User: An arginine follows a tryptophan at the end of a helical stretch in my target, a PemK/MazF family toxin from Euzebyales. I want to bind that region with a nanobody.

The target sequence is: MVSRGEIHWHEVEEAGRRPVLVLTADALAPVLRRVLVAGLTTTVRGVDTEVAVGSDDGLPRDGAVNLLDVRGVPAALLVERLAVLRPDRMRAVWTRWRSPPDADR

The starting nanobody is: QVQLQESGGGLVQAGGSLRLSCAASGNTSSIFDMGWYRQAPGKERELVASIFSDGVAFYADSVKGRFTISRDNAKNTVYLQMNSLKPEDTAVYYCAAGVLRVRGDEVTVPRYFDYWGQGTQVTVSS

The two are predicted to dock like this:
Amino acid sequence: MVSRGEIHWHEVEEAGRRPVLVLTADALAPVLRRVLVAGLTTTVRGVDTEVAVGSDDGLPRDGAVNLLDVRGVPAALLVERLAVLRPDRMRAVWTRWRSPPDADR
Amino acid sequence: QVQLQESGGGLVQAGGSLRLSCAASGNTSSIFDMGWYRQAPGKERELVASIFSDGVAFYADSVKGRFTISRDNAKNTVYLQMNSLKPEDTAVYYCAAGVLRVRGDEVTVPRYFDYWGQGTQVTVSS
């Protein structure tokens, strides 16, 4: 079972495993058993769509949560927990993910 | 197409309470999450609270403990109960909704909320 704030290896067909952050533990839509995740990257650009993560969160390498890479994945493909984000880091993820667009200027 | 209509705004004295409602209509079956934002004059719009379809809620630090977001999935309505109001809570409050798209095995989630209401004014006098 996976919980919000956990970082797991996500088994990606042909590409191996990629780290992802669980955004919601409950299945999306009643049709499929999926969890909403955001991908992690070590190619950090320092932009508002990234939240820095690293050894302080229990990860083996520094990187960022990439909020442009949010998708639903089958829960069965989350194969190993790597870490659990600190609550303050998780709030930063949530706040930055759902920031309003800058279109009202 | 989803339409959002806010209600419940108004003038209230500091320390008072208001309850905002946001009713969703149209193609509401795809709504994944809903939230409340606010914008004070001369300030950027900010997230106040949001709630997923499973009832899990998030709050901005400035309102935590004073505001409660809830939803009635049968009515496709979210509520924002605002207690212990302060003059700094004065703003236009916007309801927003995000939709989940499921196409076979593909699930996509927009980064920004897809739909926005027109806003309701909340004014807290000292």

Advisor: The structures and binding outcomes here all come from prediction, and none is measured. Numbering runs straight along each chain, with no antibody scheme. The starting nanobody has no reliably modelled position on the target.

User: Could Asp33Glu + Val56Gly give the binder a tighter hold?

Advisor: Yes, a tighter predicted hold, making this the current lead. A defined pose appears, with Glu33 in CDR1 forming a salt bridge to target Arg98, while Gly56 in CDR2 only grazes target Arg4. Glutamate's extra reach and glycine's flexibility could both help, but their effects aren't separated.

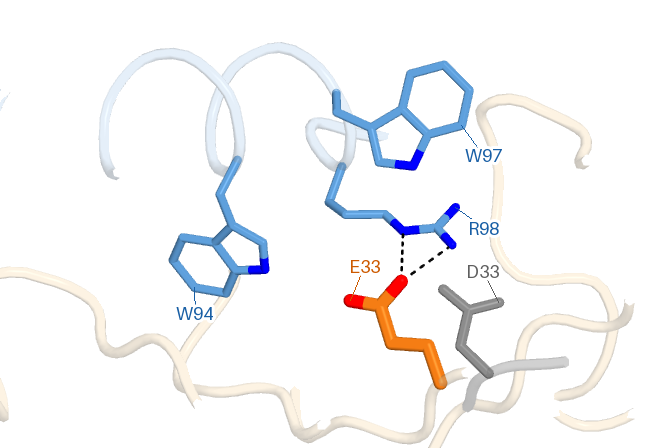
Asp33Glu is shown with the old side chain gray, the new one orange, and target Trp94, Trp97 and Arg98 blue. Throughout, dashed lines are the polar contacts of just the one model drawn; a bond that most other predictions lack is treated as absent in the text.

User: What does Leu100Phe do to affinity?

Advisor: It raises predicted affinity and joins the lead. In CDR3, leucine rests on target Leu28 alone, whereas phenylalanine also reaches Ala29 and Leu32. Binder Phe32 gains contact with target Leu28 and Leu36 too. The larger ring probably covers this hydrophobic patch more fully.

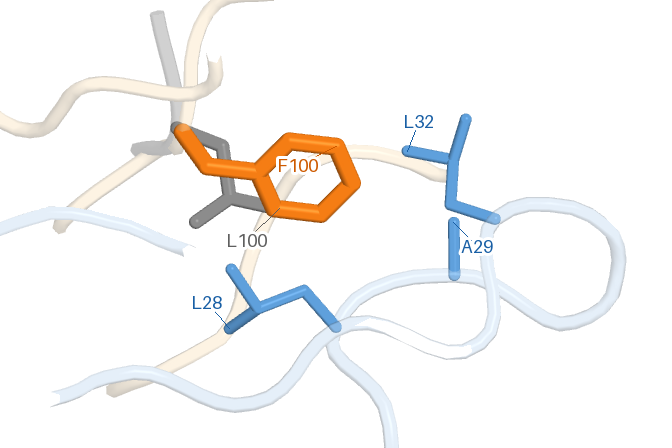
Leu100Phe is shown beside target Leu28, Ala29 and Leu32.

User: Does the Phe100Arg + Tyr112Trp variant retain less affinity than the current lead?

Advisor: Yes, far less is predicted. Arg100 keeps target Leu28 but loses Ala29 and Leu32. Trp112, also in CDR3, lies against target Pro100 and Pro101 just as tyrosine does. A charge on the hydrophobic patch is the likelier culprit, though neither mutation is tried alone.

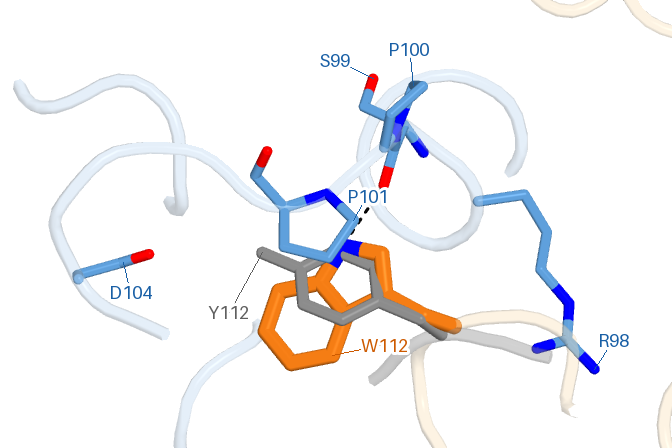
Tyr112Trp is shown near target Arg98, Pro100 and Pro101.

User: So if I introduce Glu33Gln + Tyr112Asn, does binding go down?

Advisor: Yes, predicted binding drops. Gln33 still hydrogen-bonds to target Arg98, but loses glutamate's salt bridge and its hydrogen bond to target Trp94. Asn112 leaves the two prolines and makes a backbone hydrogen bond to Arg98. Either the missing charge or the missing ring could be responsible.

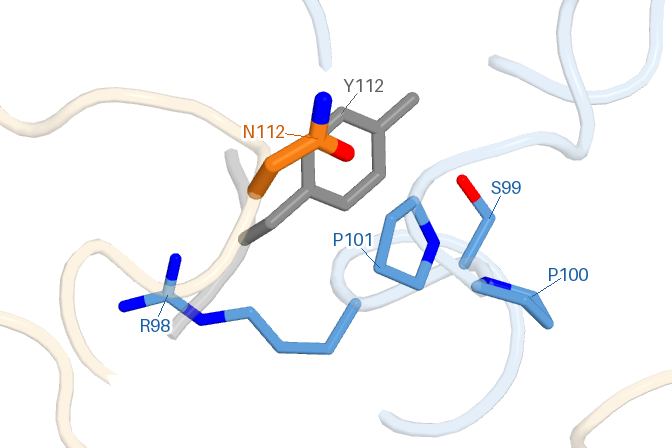
Tyr112Asn is shown with target Arg98, Pro100 and Pro101.

User: Which direction does affinity move with Val107Gln + Val109Thr?

Advisor: Downward, in the prediction. In the lead's CDR3, Val107 sits against target Arg34 and pairs backbones with Gly72, while Val109 contacts target Leu36 and Trp97. Gln107 merely brushes target Val70 and Arg71, and Thr109 moves to pair backbones with Val70. Polar replacements apparently unsettle the loop's fit against these strands.

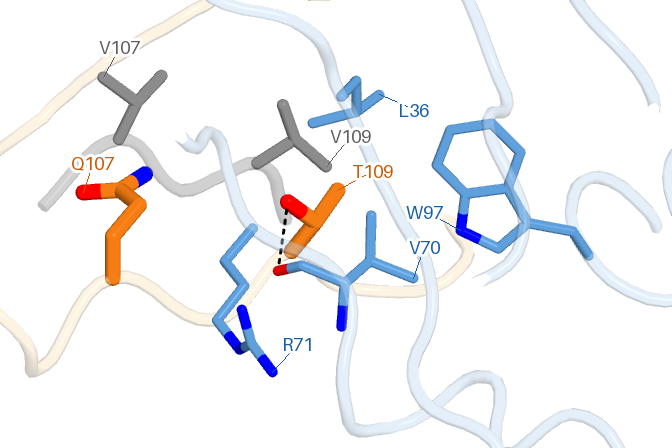
Val107Gln + Val109Thr is shown near target Leu36, Val70, Arg71 and Trp97, with the old binder laid onto the new pose.

User: Could Asp54Asn + Asp105Ser tighten the hold?

Advisor: No, the predicted hold is looser. Asp54 in CDR2 has a salt bridge to target Arg4 and a hydrogen bond to the Ala25 backbone. Neutral Asn54 loses both and bonds to target Asp26 instead. Ser105 in CDR3 keeps the backbone hydrogen bond to target Arg34, so suspicion falls mainly on position 54.

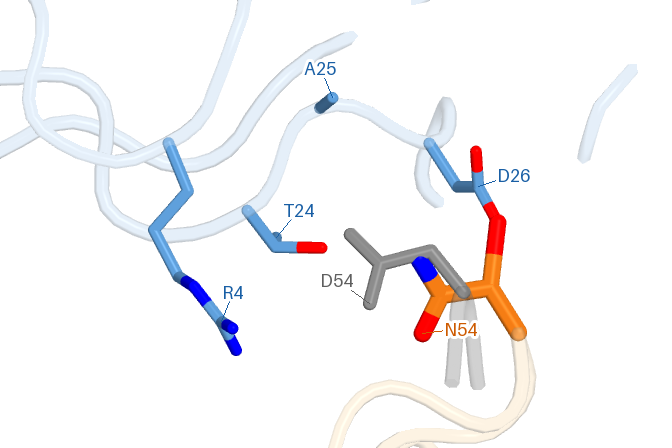
Asp54Asn is shown among target Arg4, Ala25 and Asp26.

User: What does Gly98Met + Arg111Asn do to affinity?

Advisor: It lowers predicted affinity sharply, and no dependable pose remains. In the lead's CDR3, Gly98 just skims target Arg98, while Arg111 lies against target Trp97 and hydrogen-bonds to the Arg96 backbone. Methionine may crowd the loop and asparagine may fall short of those partners, but the contacts can't settle this.

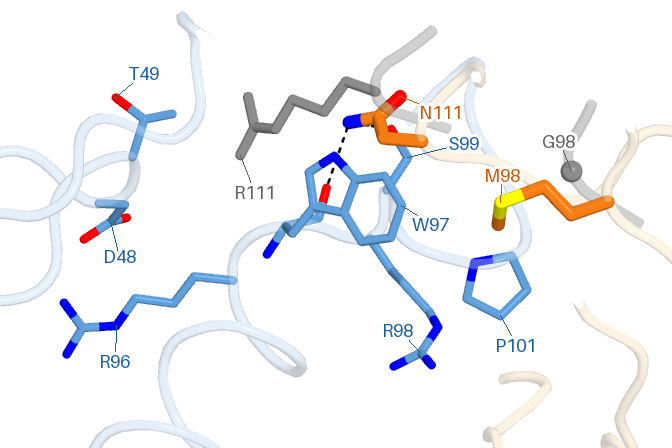
Gly98Met + Arg111Asn is shown near target Arg96, Trp97 and Arg98.

User: Does the Tyr112Ile variant retain less affinity than the lead?

Advisor: No, it is predicted to retain about the same, and the lead keeps tyrosine. Isoleucine gives up target Pro100 but stays on Pro101, which framework Tyr37 of the binder now also touches. An aromatic ring seems dispensable here.

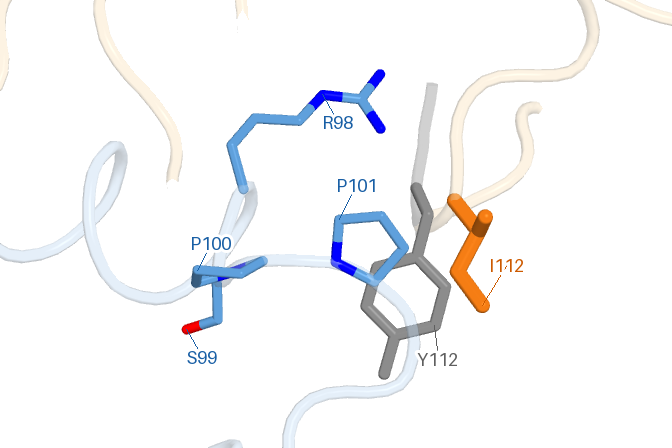
Tyr112Ile is shown beside target Pro100 and Pro101.

User: If I introduce Phe58Arg + Tyr112Leu, does binding go down?

Advisor: Yes, it is expected to drop. Phe58 in CDR2 nestles against target Arg4, Met90, Arg91 and Trp94. Arg58 keeps only Trp94 of these, and although it gains backbone partners and contact with target Trp97, its charge lands near Arg98. Leu112 holds Pro101 as isoleucine does, which points toward position 58 without proving it.

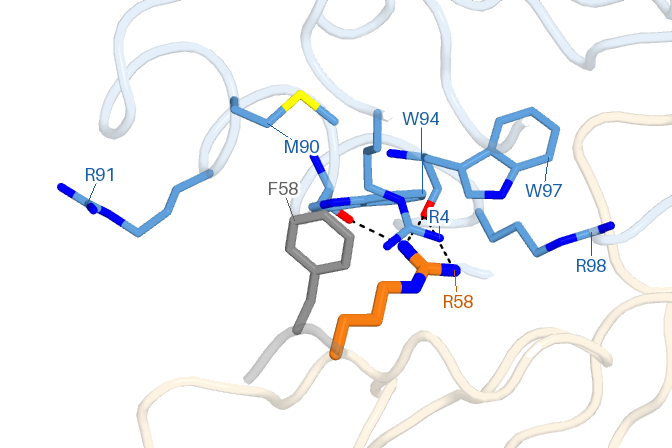
Phe58Arg is shown with target Arg4, Met90, Trp94 and Arg98.

User: Which way does affinity move with Gly56Ala?

Advisor: Downward, as modelled. Both residues scarcely reach target Arg4, but nearby binder Asp54 loses its contacts with target Ala25 and Asp26. Glycine may allow a CDR2 backbone shape that positions Asp54 and that even a methyl group disturbs.

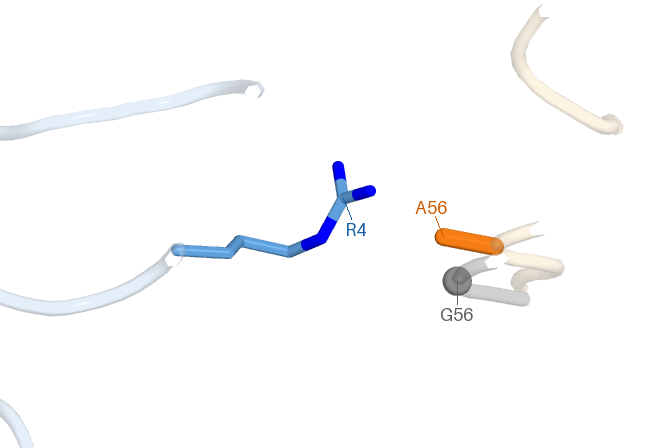
Gly56Ala is shown near target Arg4.

User: Could Tyr112Pro give a tighter hold?

Advisor: No, the computed hold is looser. Proline leaves target Pro100 and Pro101 for Trp97, while binder Phe32 and Phe52 lose their contact with that tryptophan. Unlike isoleucine, it abandons Pro101, and its rigid backbone may also distort CDR3.

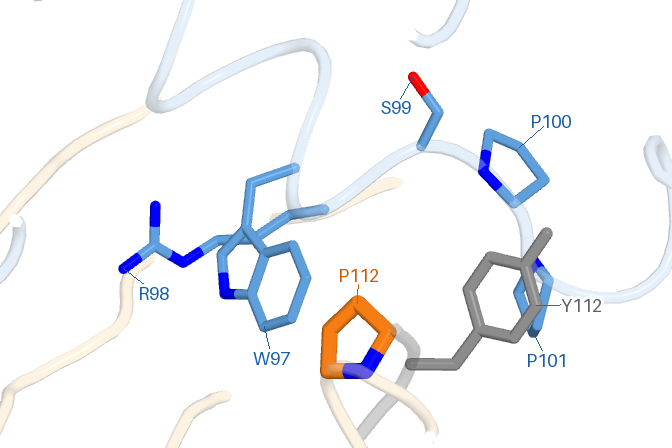
Tyr112Pro is shown with target Trp97, Pro100 and Pro101.

User: What does Pro110Ser do to affinity?

Advisor: It raises predicted affinity and is carried into the lead. This CDR3 proline hardly reaches target Trp97 and Arg98, whereas serine makes a backbone hydrogen bond to Arg98. Binder Glu33 gains a bond to Trp97, though Phe100 slips off target Leu32. A freer backbone may let the loop settle. The Arg98 bond can't be the whole explanation, since some proline-bearing variants make it too.

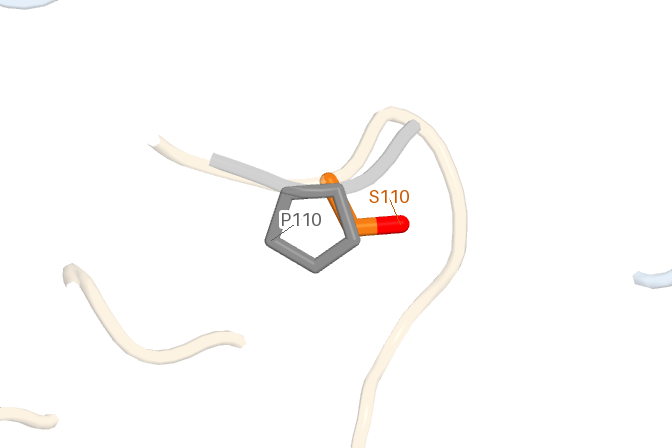
Pro110Ser is shown with no target residue close enough to draw.

User: Does the Ser110Arg variant retain less affinity than this lead?

Advisor: No, about the same is predicted, so serine stays. Arginine keeps the backbone hydrogen bond to target Arg98 and adds nothing. Such different side chains performing alike suggests that this position works through its backbone.

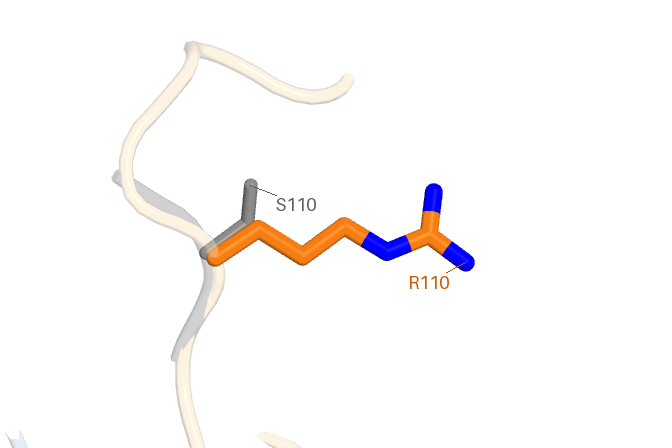
Ser110Arg is shown with no target residue within drawing range.

User: So if I introduce Arg111Met, does binding go down?

Advisor: Yes, modelled binding drops. Methionine preserves the contact with target Trp97 and the backbone bond to Arg98, and even reaches Thr49. It cannot replace arginine's hydrogen bond to the target's Arg96 backbone, so the charged tip seems to matter as well as the length.

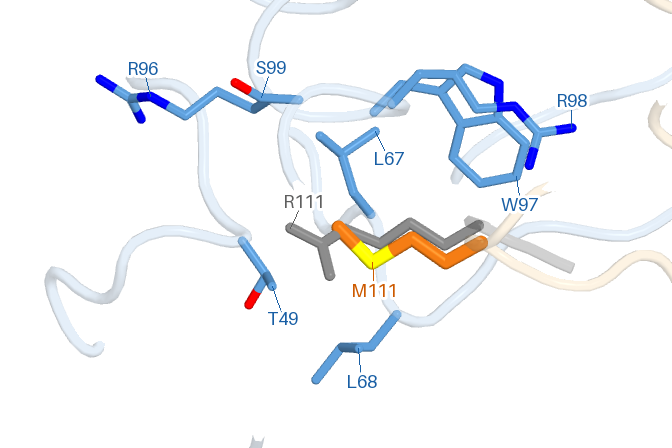
Arg111Met is shown among target Thr49, Arg96, Trp97 and Arg98.

User: Which direction does affinity move with Val102Ile?

Advisor: Nowhere; predicted affinity stays put and valine remains. This CDR3 valine sits at the fringe of target Ala29 and Leu32. Isoleucine makes fuller contact with Leu32, apparently too small an addition to matter.

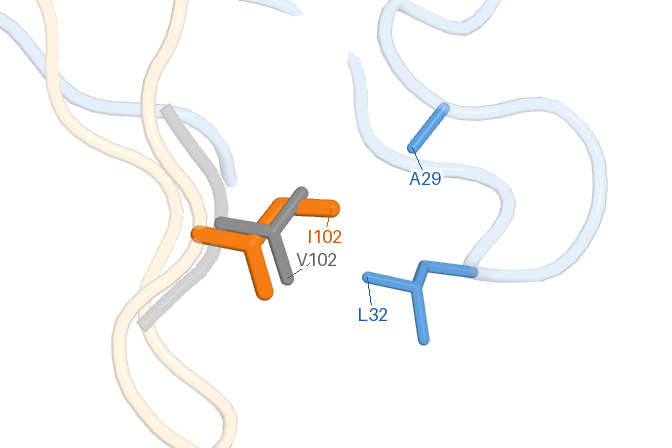
Val102Ile is shown beside target Ala29 and Leu32.

User: Could Asp105Thr give a tighter hold?

Advisor: No, the predicted hold stays similar, and the lead is unchanged. Threonine makes the same backbone hydrogen bond to target Arg34 as aspartate. The charge here appears unnecessary, which further implicates Asp54Asn in the earlier pair.

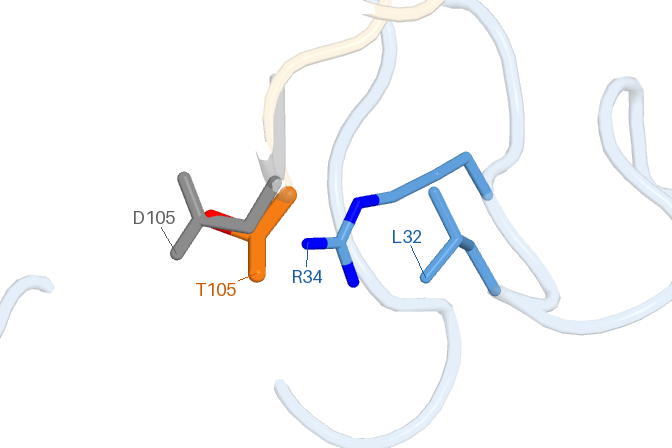
Asp105Thr is shown near target Leu32 and Arg34.

User: Which design comes out best overall?

Advisor: The one carrying Asp33Glu + Val56Gly + Leu100Phe + Pro110Ser. It is predicted to bind far better than the start, with moderate confidence in the modelled interface.

Its sequence is: QVQLQESGGGLVQAGGSLRLSCAASGNTSSIFEMGWYRQAPGKERELVASIFSDGGAFYADSVKGRFTISRDNAKNTVYLQMNSLKPEDTAVYYCAAGVFRVRGDEVTVSRYFDYWGQGTQVTVSS

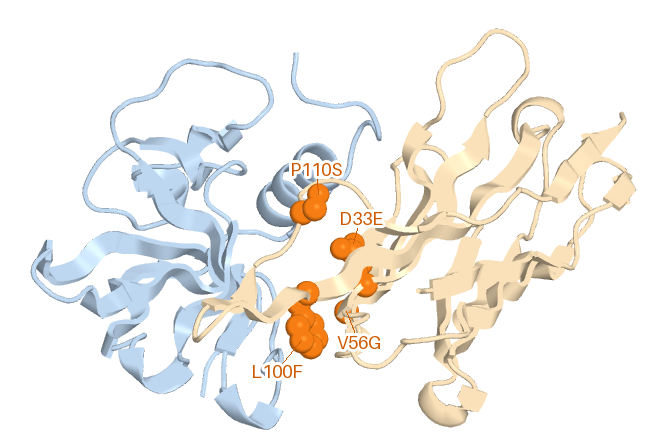
The final complex shows the target in pale blue, the binder in pale orange, and side chains that differ from the start as orange spheres.

User: What does this target want from a binder?

Advisor: The predictions favor acidic side chains facing its arginines, with binder Glu33 at target Arg98 and Asp54 at Arg4. They favor nonpolar cover nearby: Phe100 on the target's Leu28 patch, Phe58 against Met90 and Trp94, and Val107 and Val109 along the strands. Of these, only position 100 is tested singly.

Binder position 111 prefers arginine, which both lies on target Trp97 and bonds to the Arg96 backbone. Position 112 accepts tyrosine or isoleucine against target Pro101, position 56 prefers glycine, and positions 102, 105 and 110 allow some variety.

The predictions argue against proline at 110 or 112 and, less certainly, against neutralizing the acids at 33 and 54, putting arginine at 58 or 100, or making 107 and 109 polar.